# A minibinder for a ribosomal-protein-alanine N-acetyltransferase

Target, from Beutenbergiaceae: MWPTRITDGRLELRPLRRRDFREWNELRRRNAAWLQPWEATVPPTEGRPAMTFGQWIRESNRAARAGQSRPWAVWLEGRLVGQVTVTGITRGSLSSAAIGYWISRDVAGRGITPRAVALAVDDCFGTLGLHRVEINIRPENAASLRVVAKLGLRDEGVRKAYLHIQGHWADHRTFAITAEEVTGTMVERLEANLAAAAAAAAAAAAVPAAPEPREIPGS

Starting binder, 66 residues: SEEEVRAALAALAQLVVLLDREGATDKQLEAFVELVKKRQKEKGKPLTAKEVEEVYQEFVEEQKKQ

Folding the sequences together gives this model.
Amino acid sequence: MWPTRITDGRLELRPLRRRDFREWNELRRRNAAWLQPWEATVPPTEGRPAMTFGQWIRESNRAARAGQSRPWAVWLEGRLVGQVTVTGITRGSLSSAAIGYWISRDVAGRGITPRAVALAVDDCFGTLGLHRVEINIRPENAASLRVVAKLGLRDEGVRKAYLHIQGHWADHRTFAITAEEVTGTMVERLEANLAAAAAAAAAAAAVPAAPEPREIPGS
Amino acid sequence: SEEEVRAALAALAQLVVLLDREGATDKQLEAFVELVKKRQKEKGKPLTAKEVEEVYQEFVEEQKKQ
């Protein structure tokens, strides 16, 4: 069903509406330089006509209602802060989708993106009934790599010249997870991973130093 | 004891998740864990769950001042 929304505390995933144009434009302009090195582009040979924001919203909703995508916007306490987009939904033997995401620089590093992506993956495995989700990340994009690390996705290697970015085809690392690898929800997995990392750090610091071993005389 | 250490680590884990849900930055989460580690070093042994909660309250109050 589309449109729809997902809420988790201060965070809401819901699609953009035509009336979000001003907030969307301001957010995009403010973040253009921060996001441009990582965003997929369309090569000139594809010949896509420019779309207005309203046309883009209508097309995005049509594709989502047809089960081809899920274009979530990320809202923090009612403020637009980013996007999580489910694309490449493929049924049948593959039963998979890809997820792309971005967050505004002013709220980066606050755990928003991993949680938003976790909610989107839970929607993929639950409502959409998909088997697999993947995230494709430029190797140089440390912020995006931290997101998949927090979620505990498997590294499946490098796809050479995978997506078009800034006029060229760029390598991407592929990370993936399947529904059967997740106990409970992805949100629960995210929180368990955070908890485990903190506990491990504190436990390691609590271990006393081992006694210095005696030297063994010339044996 | 092992049960006391497990309880302390469970309390730490719950508080880290709580801070994350409340919007703490990655640096703030790291700072909280580092404060717990610092207090353990000062004590010379692992903190109790109650002591971890006390460190959490101290941390939250310090964050409110700035």
């Amino acid at each position: 069903m589309w449109p729809t929304r997902i809420t988790d505390g201060r965070l809401e995933l819901r699609p953009l509406r035509r009336r979000d144009f001003r907030e969307w434009n301001e957010l995009r302009r403010r973040n253009a330089a921060w996001l441009q090195p990582w965003e997929a582009t369309v090569p000139p040979t594809e010949g896509r006509p420019a779309m207005t924001f309203g046309q883009w919203i209508r097309e995005s909703n049509r594709a989502a209602r047809a089960g081809q995508s899920r274009p979530w916007a990320v809202w923090l306490e009612g403020r637009l802060v980013g996007q999580v987009t489910v694309t490449g939904i493929t049924r049948g033997s593959l039963s998979s989708a890809a997820i792309g995401y971005w967050i505004s620089r002013d709220v980066a590093g606050r755990g928003i993106t991993p949680r938003a992506v976790a909610l989107a993956v839970d929607d993929c495995f639950g409502t959409l009934g998909l088997h697999r989700v993947e995230i494709n990340i430029r190797p140089e994009n440390a912020a995006s790599l931290r997101v998949v690390a927090k979620l505990g996705l498997r590294d499946e290697g490098v796809r050479k010249a995978y997506l078009h970015i800034q006029g060229h085809w760029a390598d991407h690392r592929t990370f993936a997870i399947t529904a059967e690898e997740v106990t409970g929800t992805m949100v629960e997995r995210l929180e368990a991973n955070l908890a485990a990392a903190a506990a491990a750090a504190a436990a390691a610091a609590a271990v006393p130093a081992a006694p210095e071993p005696r030297e063994i005389p010339g044996s | 004891s092992e049960e006391e250490v497990r309880a302390a680590l469970a309390a730490l884990a719950q508080l880290v998740v709580l801070l994350d849900r409340e919007g703490a930055t990655d640096k703030q989460l790291e700072a909280f864990v580092e404060l717990v580690k610092k207090r353990q070093k000062e004590k010379g042994k692992p903190l109790t769950a109650k002591e971890v909660e006390e460190v959490y309250q101290e941390f939250v109050e310090e964050q409110k001042k700035q």

The site on the acetyltransferase centres on a helix running from target L190 to A206, with E191 and L194 near one end and an alanine-rich stretch beyond. Nearby are the target's G109–R110 loop, R115 and K150. The binder meets this surface mainly through its first two helices and the loop between them.

All structures and binding changes here are computed predictions, not laboratory measurements. Every mutation is in the binder, and each variant is compared with the incumbent, the best design so far.

## Variant 1: G23E

Does the G23E variant enhance binding to the target?

Result: No, it greatly reduces predicted binding. Binder G23 lies in the loop after helix 1, where its backbone hydrogen-bonds to target R110. With glutamate, no reliable bound arrangement emerges. Glycine allows backbone angles that other residues resist, so the mutation may strain this turn or crowd it.

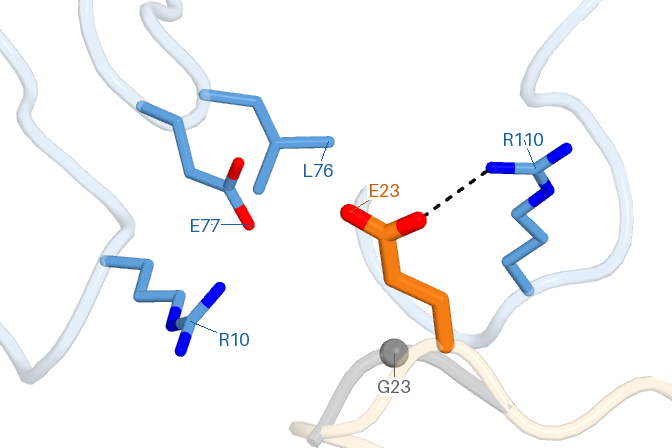
Close-up of G23E with target R10, L76, E77 and R110, showing the old side chain in gray, the new one in orange and target residues in blue. In every panel, a dashed line is a polar contact in that particular model; the text goes by what most predictions agree on, which may be fewer bonds.

## Variant 2: E22L

Can you tell whether E22L affects how the binder binds?

Result: It doesn't appear to, in the prediction. At the end of helix 1, binder E22 only grazes target R10, and leucine does the same. The negative charge seems to contribute little at this edge.

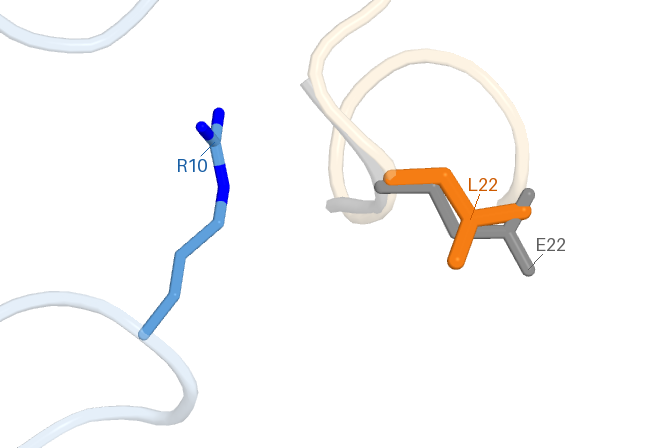
Close-up of E22L with target R10.

## Variant 3: L12Q

Any binding penalty from L12Q?

Result: Yes, a large predicted penalty. Binder L12, in helix 1, rests against target A198, and the glutamine variant cannot be placed with confidence. An alanine's methyl group offers no hydrogen-bonding partner, so burying a polar amide against it is probably costly.

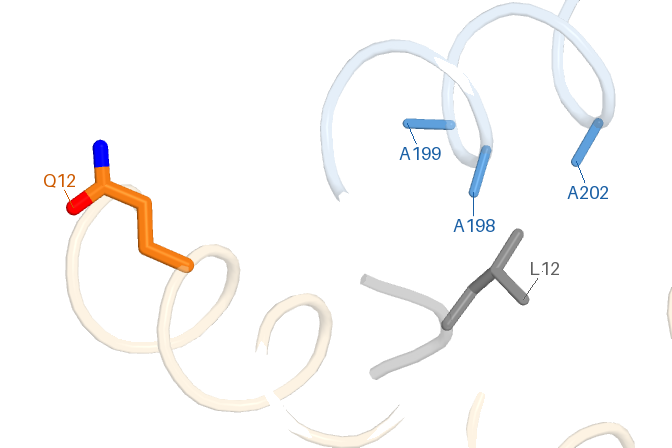
Close-up of L12Q, laid onto the earlier design's pose, with target A198, A199 and A202.

## Variant 4: L9M

Does L9M make this a weaker binder?

Result: Yes, it is predicted to be weaker. In helix 1, binder L9 spans target A199 and A203, whereas methionine keeps only A199. Both side chains are hydrophobic, which suggests that leucine's branched shape fits this shallow surface better.

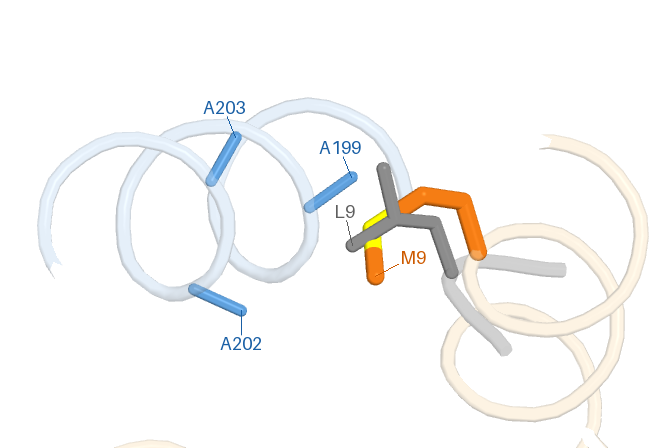
Close-up of L9M with target A199, A202 and A203.

## Variant 5: P46G

Does the P46G variant enhance binding?

Result: Yes, it enhances predicted binding and becomes the incumbent. Binder P46, in the loop after helix 2, lies against target A206, which glycine hardly reaches. Less contact does not explain a gain, though a more flexible loop might let the helices settle better.

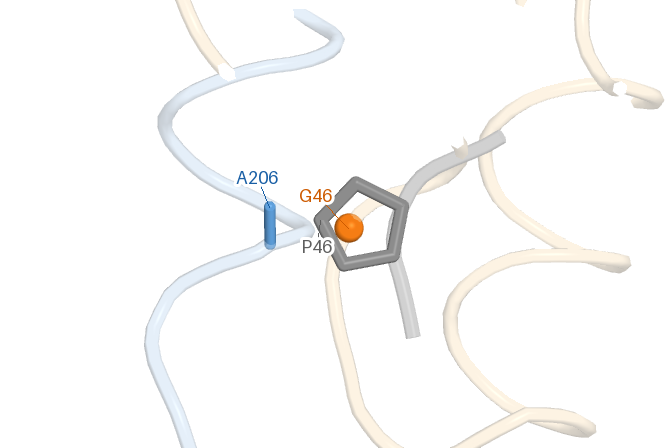
Close-up of P46G with target A206.

## Variant 6: E4L

Can you tell whether E4L affects binding?

Result: Modelled binding stays about the same, so P46G remains the only mutation kept. Near the start of helix 1, neither glutamate nor leucine makes lasting contact with the target. The added hydrophobic surface apparently has nothing to cover.

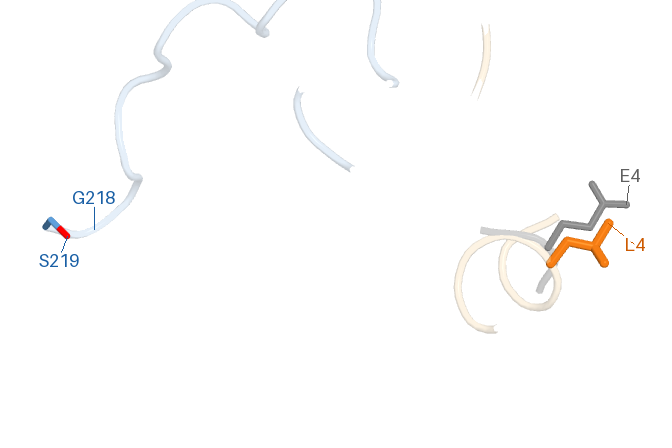
Close-up of E4L with target G218 and S219.

## Variant 7: R21S

Any binding penalty from R21S?

Result: Yes, the predicted penalty is severe. Binder R21, late in helix 1, forms a salt bridge with target E191 while sitting near the like-charged target R115. Serine leaves the complex without a dependable pose. It is short and neutral, and losing the bridge probably outweighs any relief from repulsion.

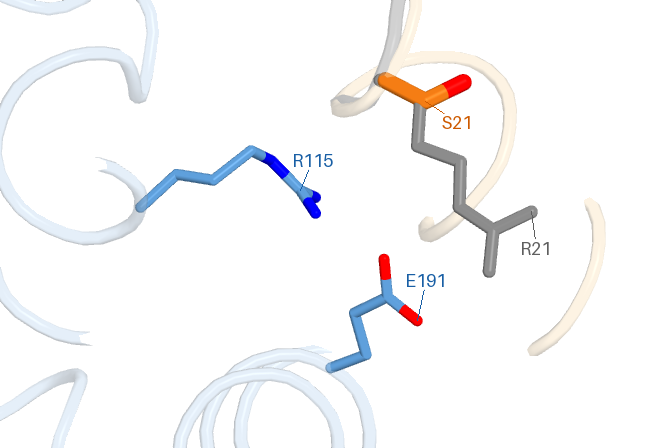
Close-up of R21S, laid onto the earlier design's pose, with target R115 and E191.

## Variant 8: G23E

Does G23E make a weaker binder now that P46G is present?

Result: Yes, far weaker in the prediction. The incumbent's G23 still hydrogen-bonds to target R110 through its backbone, and glutamate again leaves the placement uncertain. The change in the other loop does not seem to make this turn more tolerant.

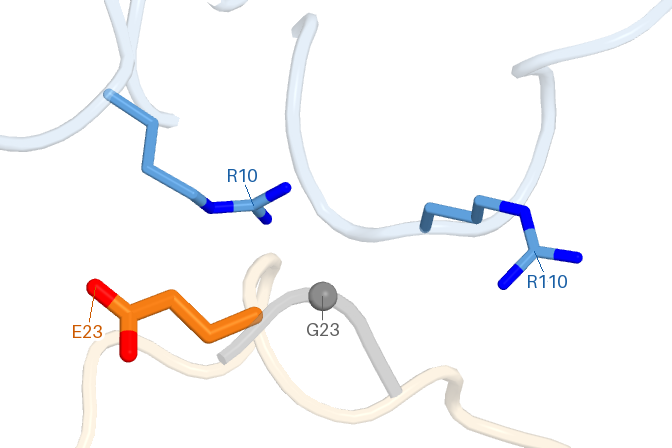
Close-up of G23E, laid onto the earlier design's pose, with target R10 and R110.

## Variant 9: A49K

Does the A49K variant enhance binding?

Result: Yes, computed binding improves, and A49K joins P46G in the incumbent. Binder position 49 lies in helix 3 and has no persistent target contact as either alanine or lysine. The contacts therefore leave the gain unexplained, and any effect is presumably indirect.

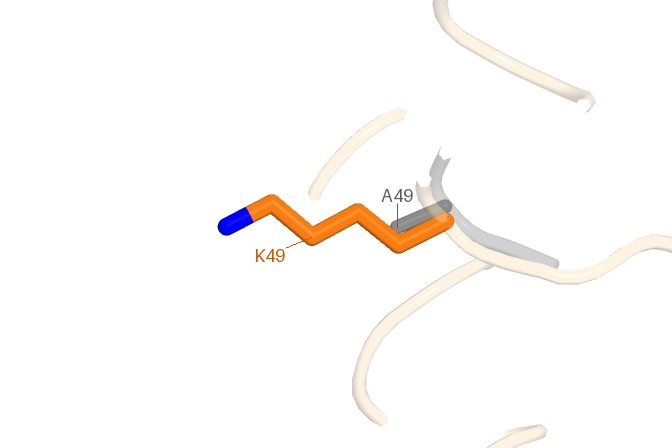
Close-up of A49K, with no target residue near enough to be drawn.

## Variant 10: A13G and D20Y

Can you tell whether A13G and D20Y together affect binding?

Result: They seem to: predicted binding improves, and both helix 1 mutations enter the incumbent. Binder D20 forms a salt bridge with target R115 and touches L194. Tyrosine gives up that charge pair but lies against target G111, R115, E191 and L194, hydrogen-bonding to R115 and the G111 backbone. A broad ring with a polar tip plausibly suits this mixed surface.

At binder position 13, glycine retains only a faint version of alanine's contact with target A195, which binder V17 now touches. Binder G23 loses its hydrogen bond to target R110, suggesting that glycine's value there lies more in the shape of the turn. Because the mutations arrive together, neither can take sole credit.

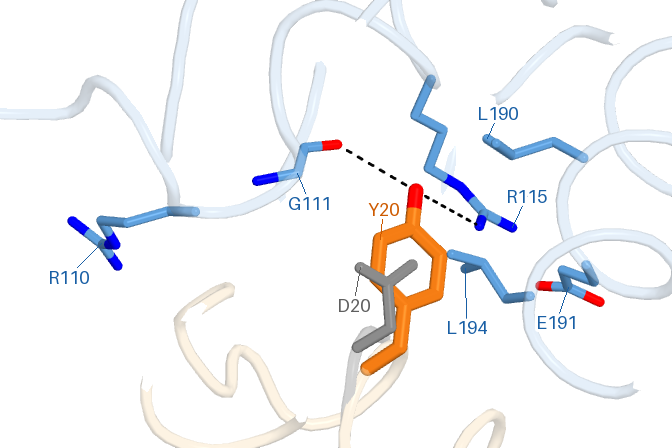
Close-up of D20Y with target R110, G111, R115, L190, E191 and L194.

## Variant 11: Q40F

Any binding penalty from Q40F?

Result: None is predicted, and no bonus either, so glutamine stays. Binder Q40, in helix 2, hydrogen-bonds to the backbone of target A202. Phenylalanine instead leans on target A205 and A206, while binder K37 gains contact with target A201 and A202, and binder K41 with target A205. The extra packing may simply offset the lost hydrogen bond.

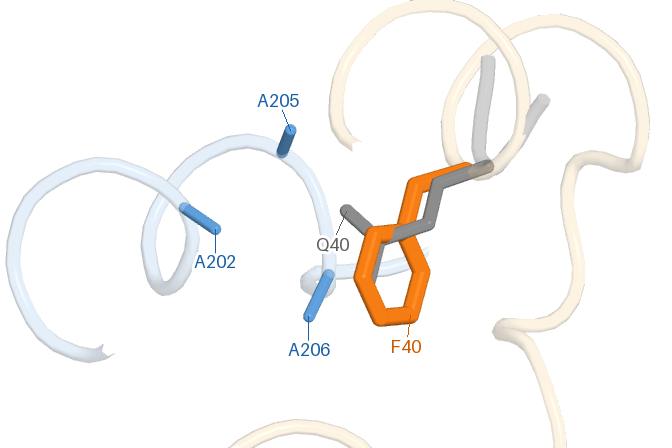
Close-up of Q40F with target A202, A205 and A206.

## Variant 12: L12M and Y20L

Do L12M and Y20L together make this a weaker binder?

Result: Yes, a much weaker one is predicted. Methionine at binder position 12 keeps leucine's contact with target A198 and adds A199. Leucine at position 20 still touches target E191 and L194, but loses tyrosine's packing and hydrogen bonds with G111 and R115. Among other shifts, binder D26 loses its backbone hydrogen bond to target G109. The losses at position 20 are a plausible cause, although this variant cannot separate the mutations.

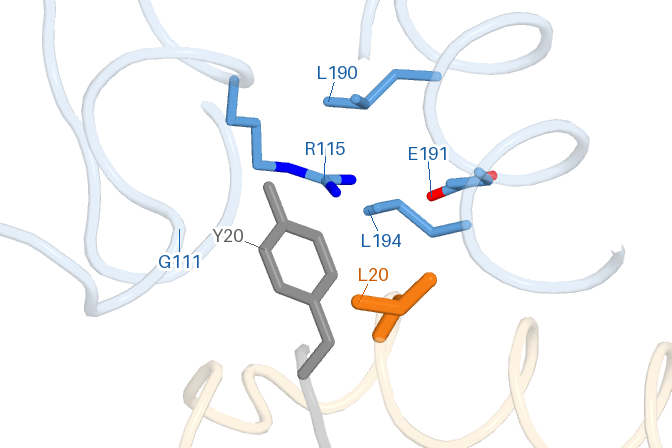
Close-up of Y20L with target G111, R115, L190, E191 and L194.

## Variant 13: G13E

Does the G13E variant enhance binding?

Result: No, it reduces predicted binding. Where binder G13 only brushes target A195, glutamate presses against A195 and A199. Meanwhile, binder L9, L12 and V17 lose contact with target A202, A198 and A195, respectively. A larger, charged side chain may wedge the helices apart, costing more than its own contacts supply.

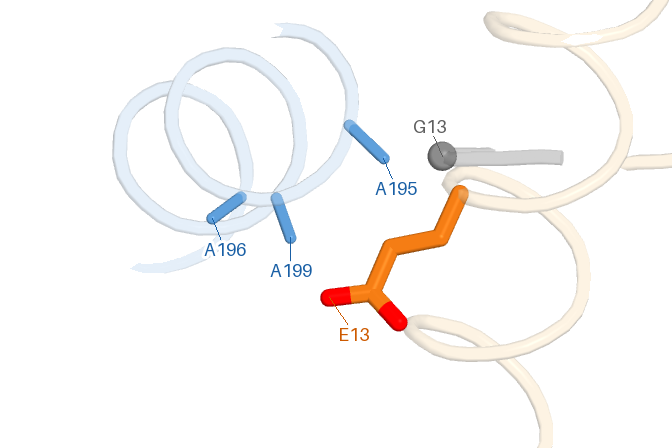
Close-up of G13E with target A195, A196 and A199.

## Variant 14: L9Y and K37H

Can you tell whether L9Y and K37H together affect binding?

Result: They seem to: modelled binding weakens sharply. In the incumbent, binder L9 covers target A199, A202 and A203. Tyrosine loses A199, and binder V17 slips off target A195. In helix 2, histidine at position 37 touches target A205 just as lysine does. The ring at position 9 may fit the alanine surface poorly, but histidine could share the blame.

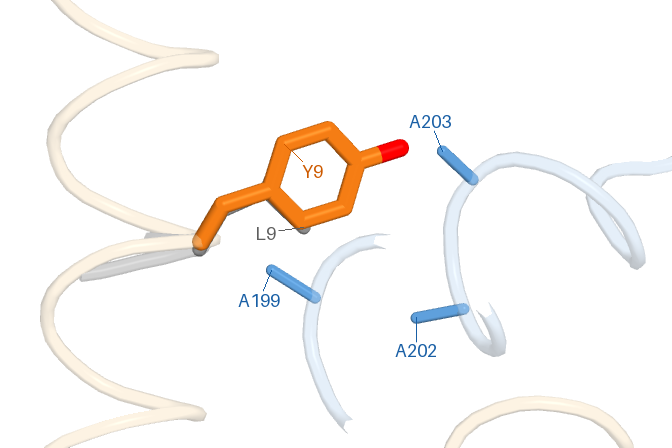
Close-up of L9Y with target A199, A202 and A203.

## Variant 15: Y20L

Any binding penalty from Y20L alone?

Result: Yes, a heavy predicted penalty, which shows that L12M is not needed for a large drop. Leucine again keeps target E191 and L194 but lacks tyrosine's reach and hydroxyl, losing G111 and R115. Further along the helix, binder L12 and V16 lose target A198, and binder L9 loses target A202. Y20 thus appears to help seat the whole helix, a job that hydrophobicity alone does not do.

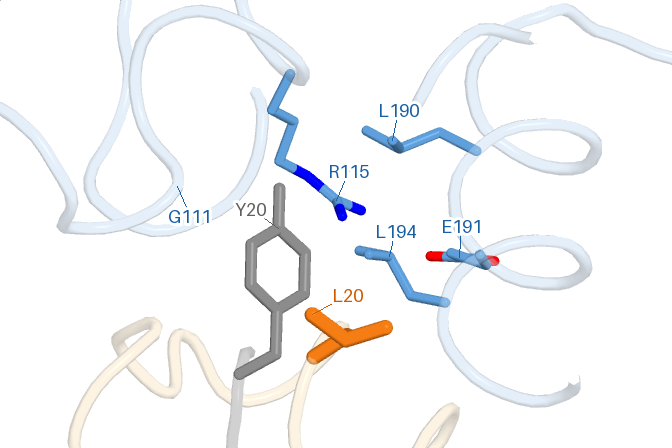
Close-up of Y20L with target G111, R115, L190, E191 and L194.

## Variant 16: R21Y

Does R21Y make this a weaker binder?

Result: Yes, it is expected to bind far more weakly. Tyrosine touches target R115 and E191 and hydrogen-bonds to E191, but cannot reproduce arginine's salt bridge. The neighbouring binder Y20 picks up target L190 while losing its hydrogen bond to R115 and its contact with E191. Together with R21S, this suggests that position 21 needs positive charge as well as reach.

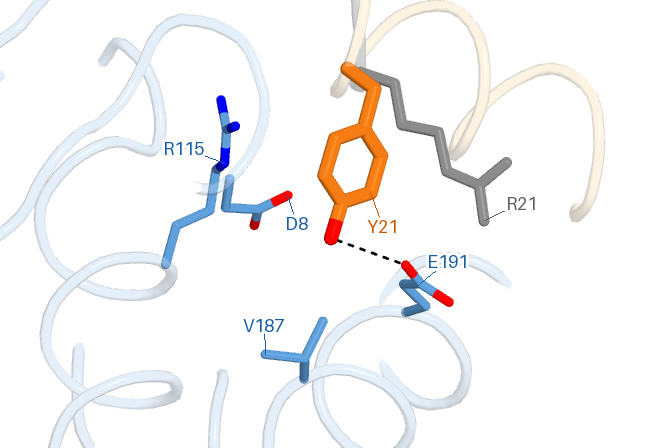
Close-up of R21Y with target D8, R115, V187 and E191.

## Variant 17: L9I and A24I

Does the variant with L9I and A24I enhance binding?

Result: No, predicted binding falls steeply. Isoleucine at binder position 9 only skims target A199, giving up leucine's packing across A199, A202 and A203. In the loop, binder A24 lightly touches target R110, and isoleucine adds only a glancing contact with G109. Binder Y20 also loses its hydrogen bond to target R115. Isoleucine branches closer to the backbone than leucine and may fit position 9 badly, but the mutations are not tested separately.

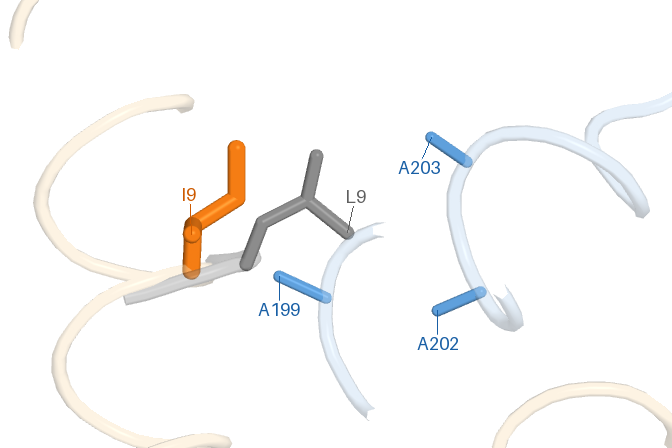
Close-up of L9I with target A199, A202 and A203.

## Variant 18: K37I

Can you tell whether K37I affects binding?

Result: It doesn't appear to in the prediction, and the incumbent keeps lysine. Binder K37 lies against target A205, while isoleucine also reaches A201 and A202. The added contacts bring no clear gain, so this helix 2 position seems to accept either a charged or a hydrophobic side chain.

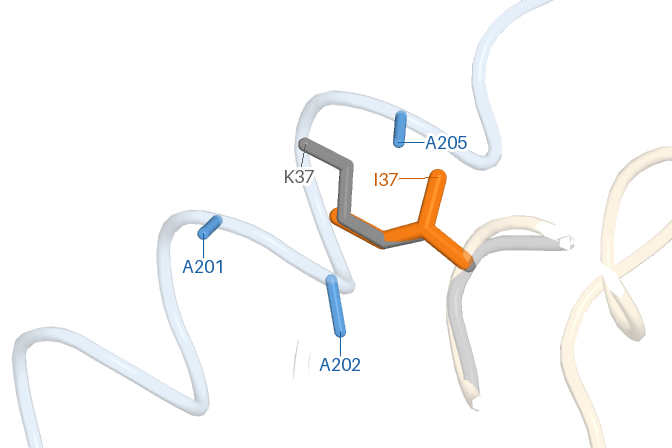
Close-up of K37I with target A201, A202 and A205.

## The best design

Variant 10 is the best overall, carrying A13G, D20Y, P46G and A49K. It has a confidently modelled interface and is predicted to bind far better than the starting design.

Final binder: SEEEVRAALAALGQLVVLLYREGATDKQLEAFVELVKKRQKEKGKGLTKKEVEEVYQEFVEEQKKQ

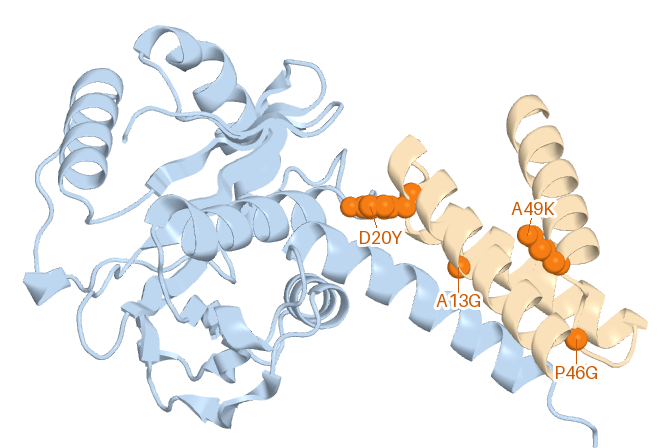
The final complex, with the target in pale blue, the binder in pale orange and side chains that differ from the start as orange spheres.

## What this target wants

Along the target's alanine-rich helix, the predictions favor close, nonpolar packing from binder L9, L12, V16 and V17. Leucine is the best residue tried at positions 9 and 12, and a small residue at 13 appears to let the helices sit close.

Near target G111, R115 and E191, they favor tyrosine at binder position 20, for both packing and hydrogen bonds, and arginine at 21, for its salt bridge. Glycine is preferred in the turn at 23. Binder T25 against target R110, D26 with target G109 and K150, and V33 against target A198 also support the modelled interface, though none is varied here. Glycine at 46 and lysine at 49 are favored for reasons the contacts do not reveal.

The predictions argue against methionine at 9, glutamine at 12, glutamate at 13 or 23, leucine at 20, and serine or tyrosine at 21. The hydrophobic replacements at 4, 22, 37 and 40 bring no predicted gain, even where they add contacts.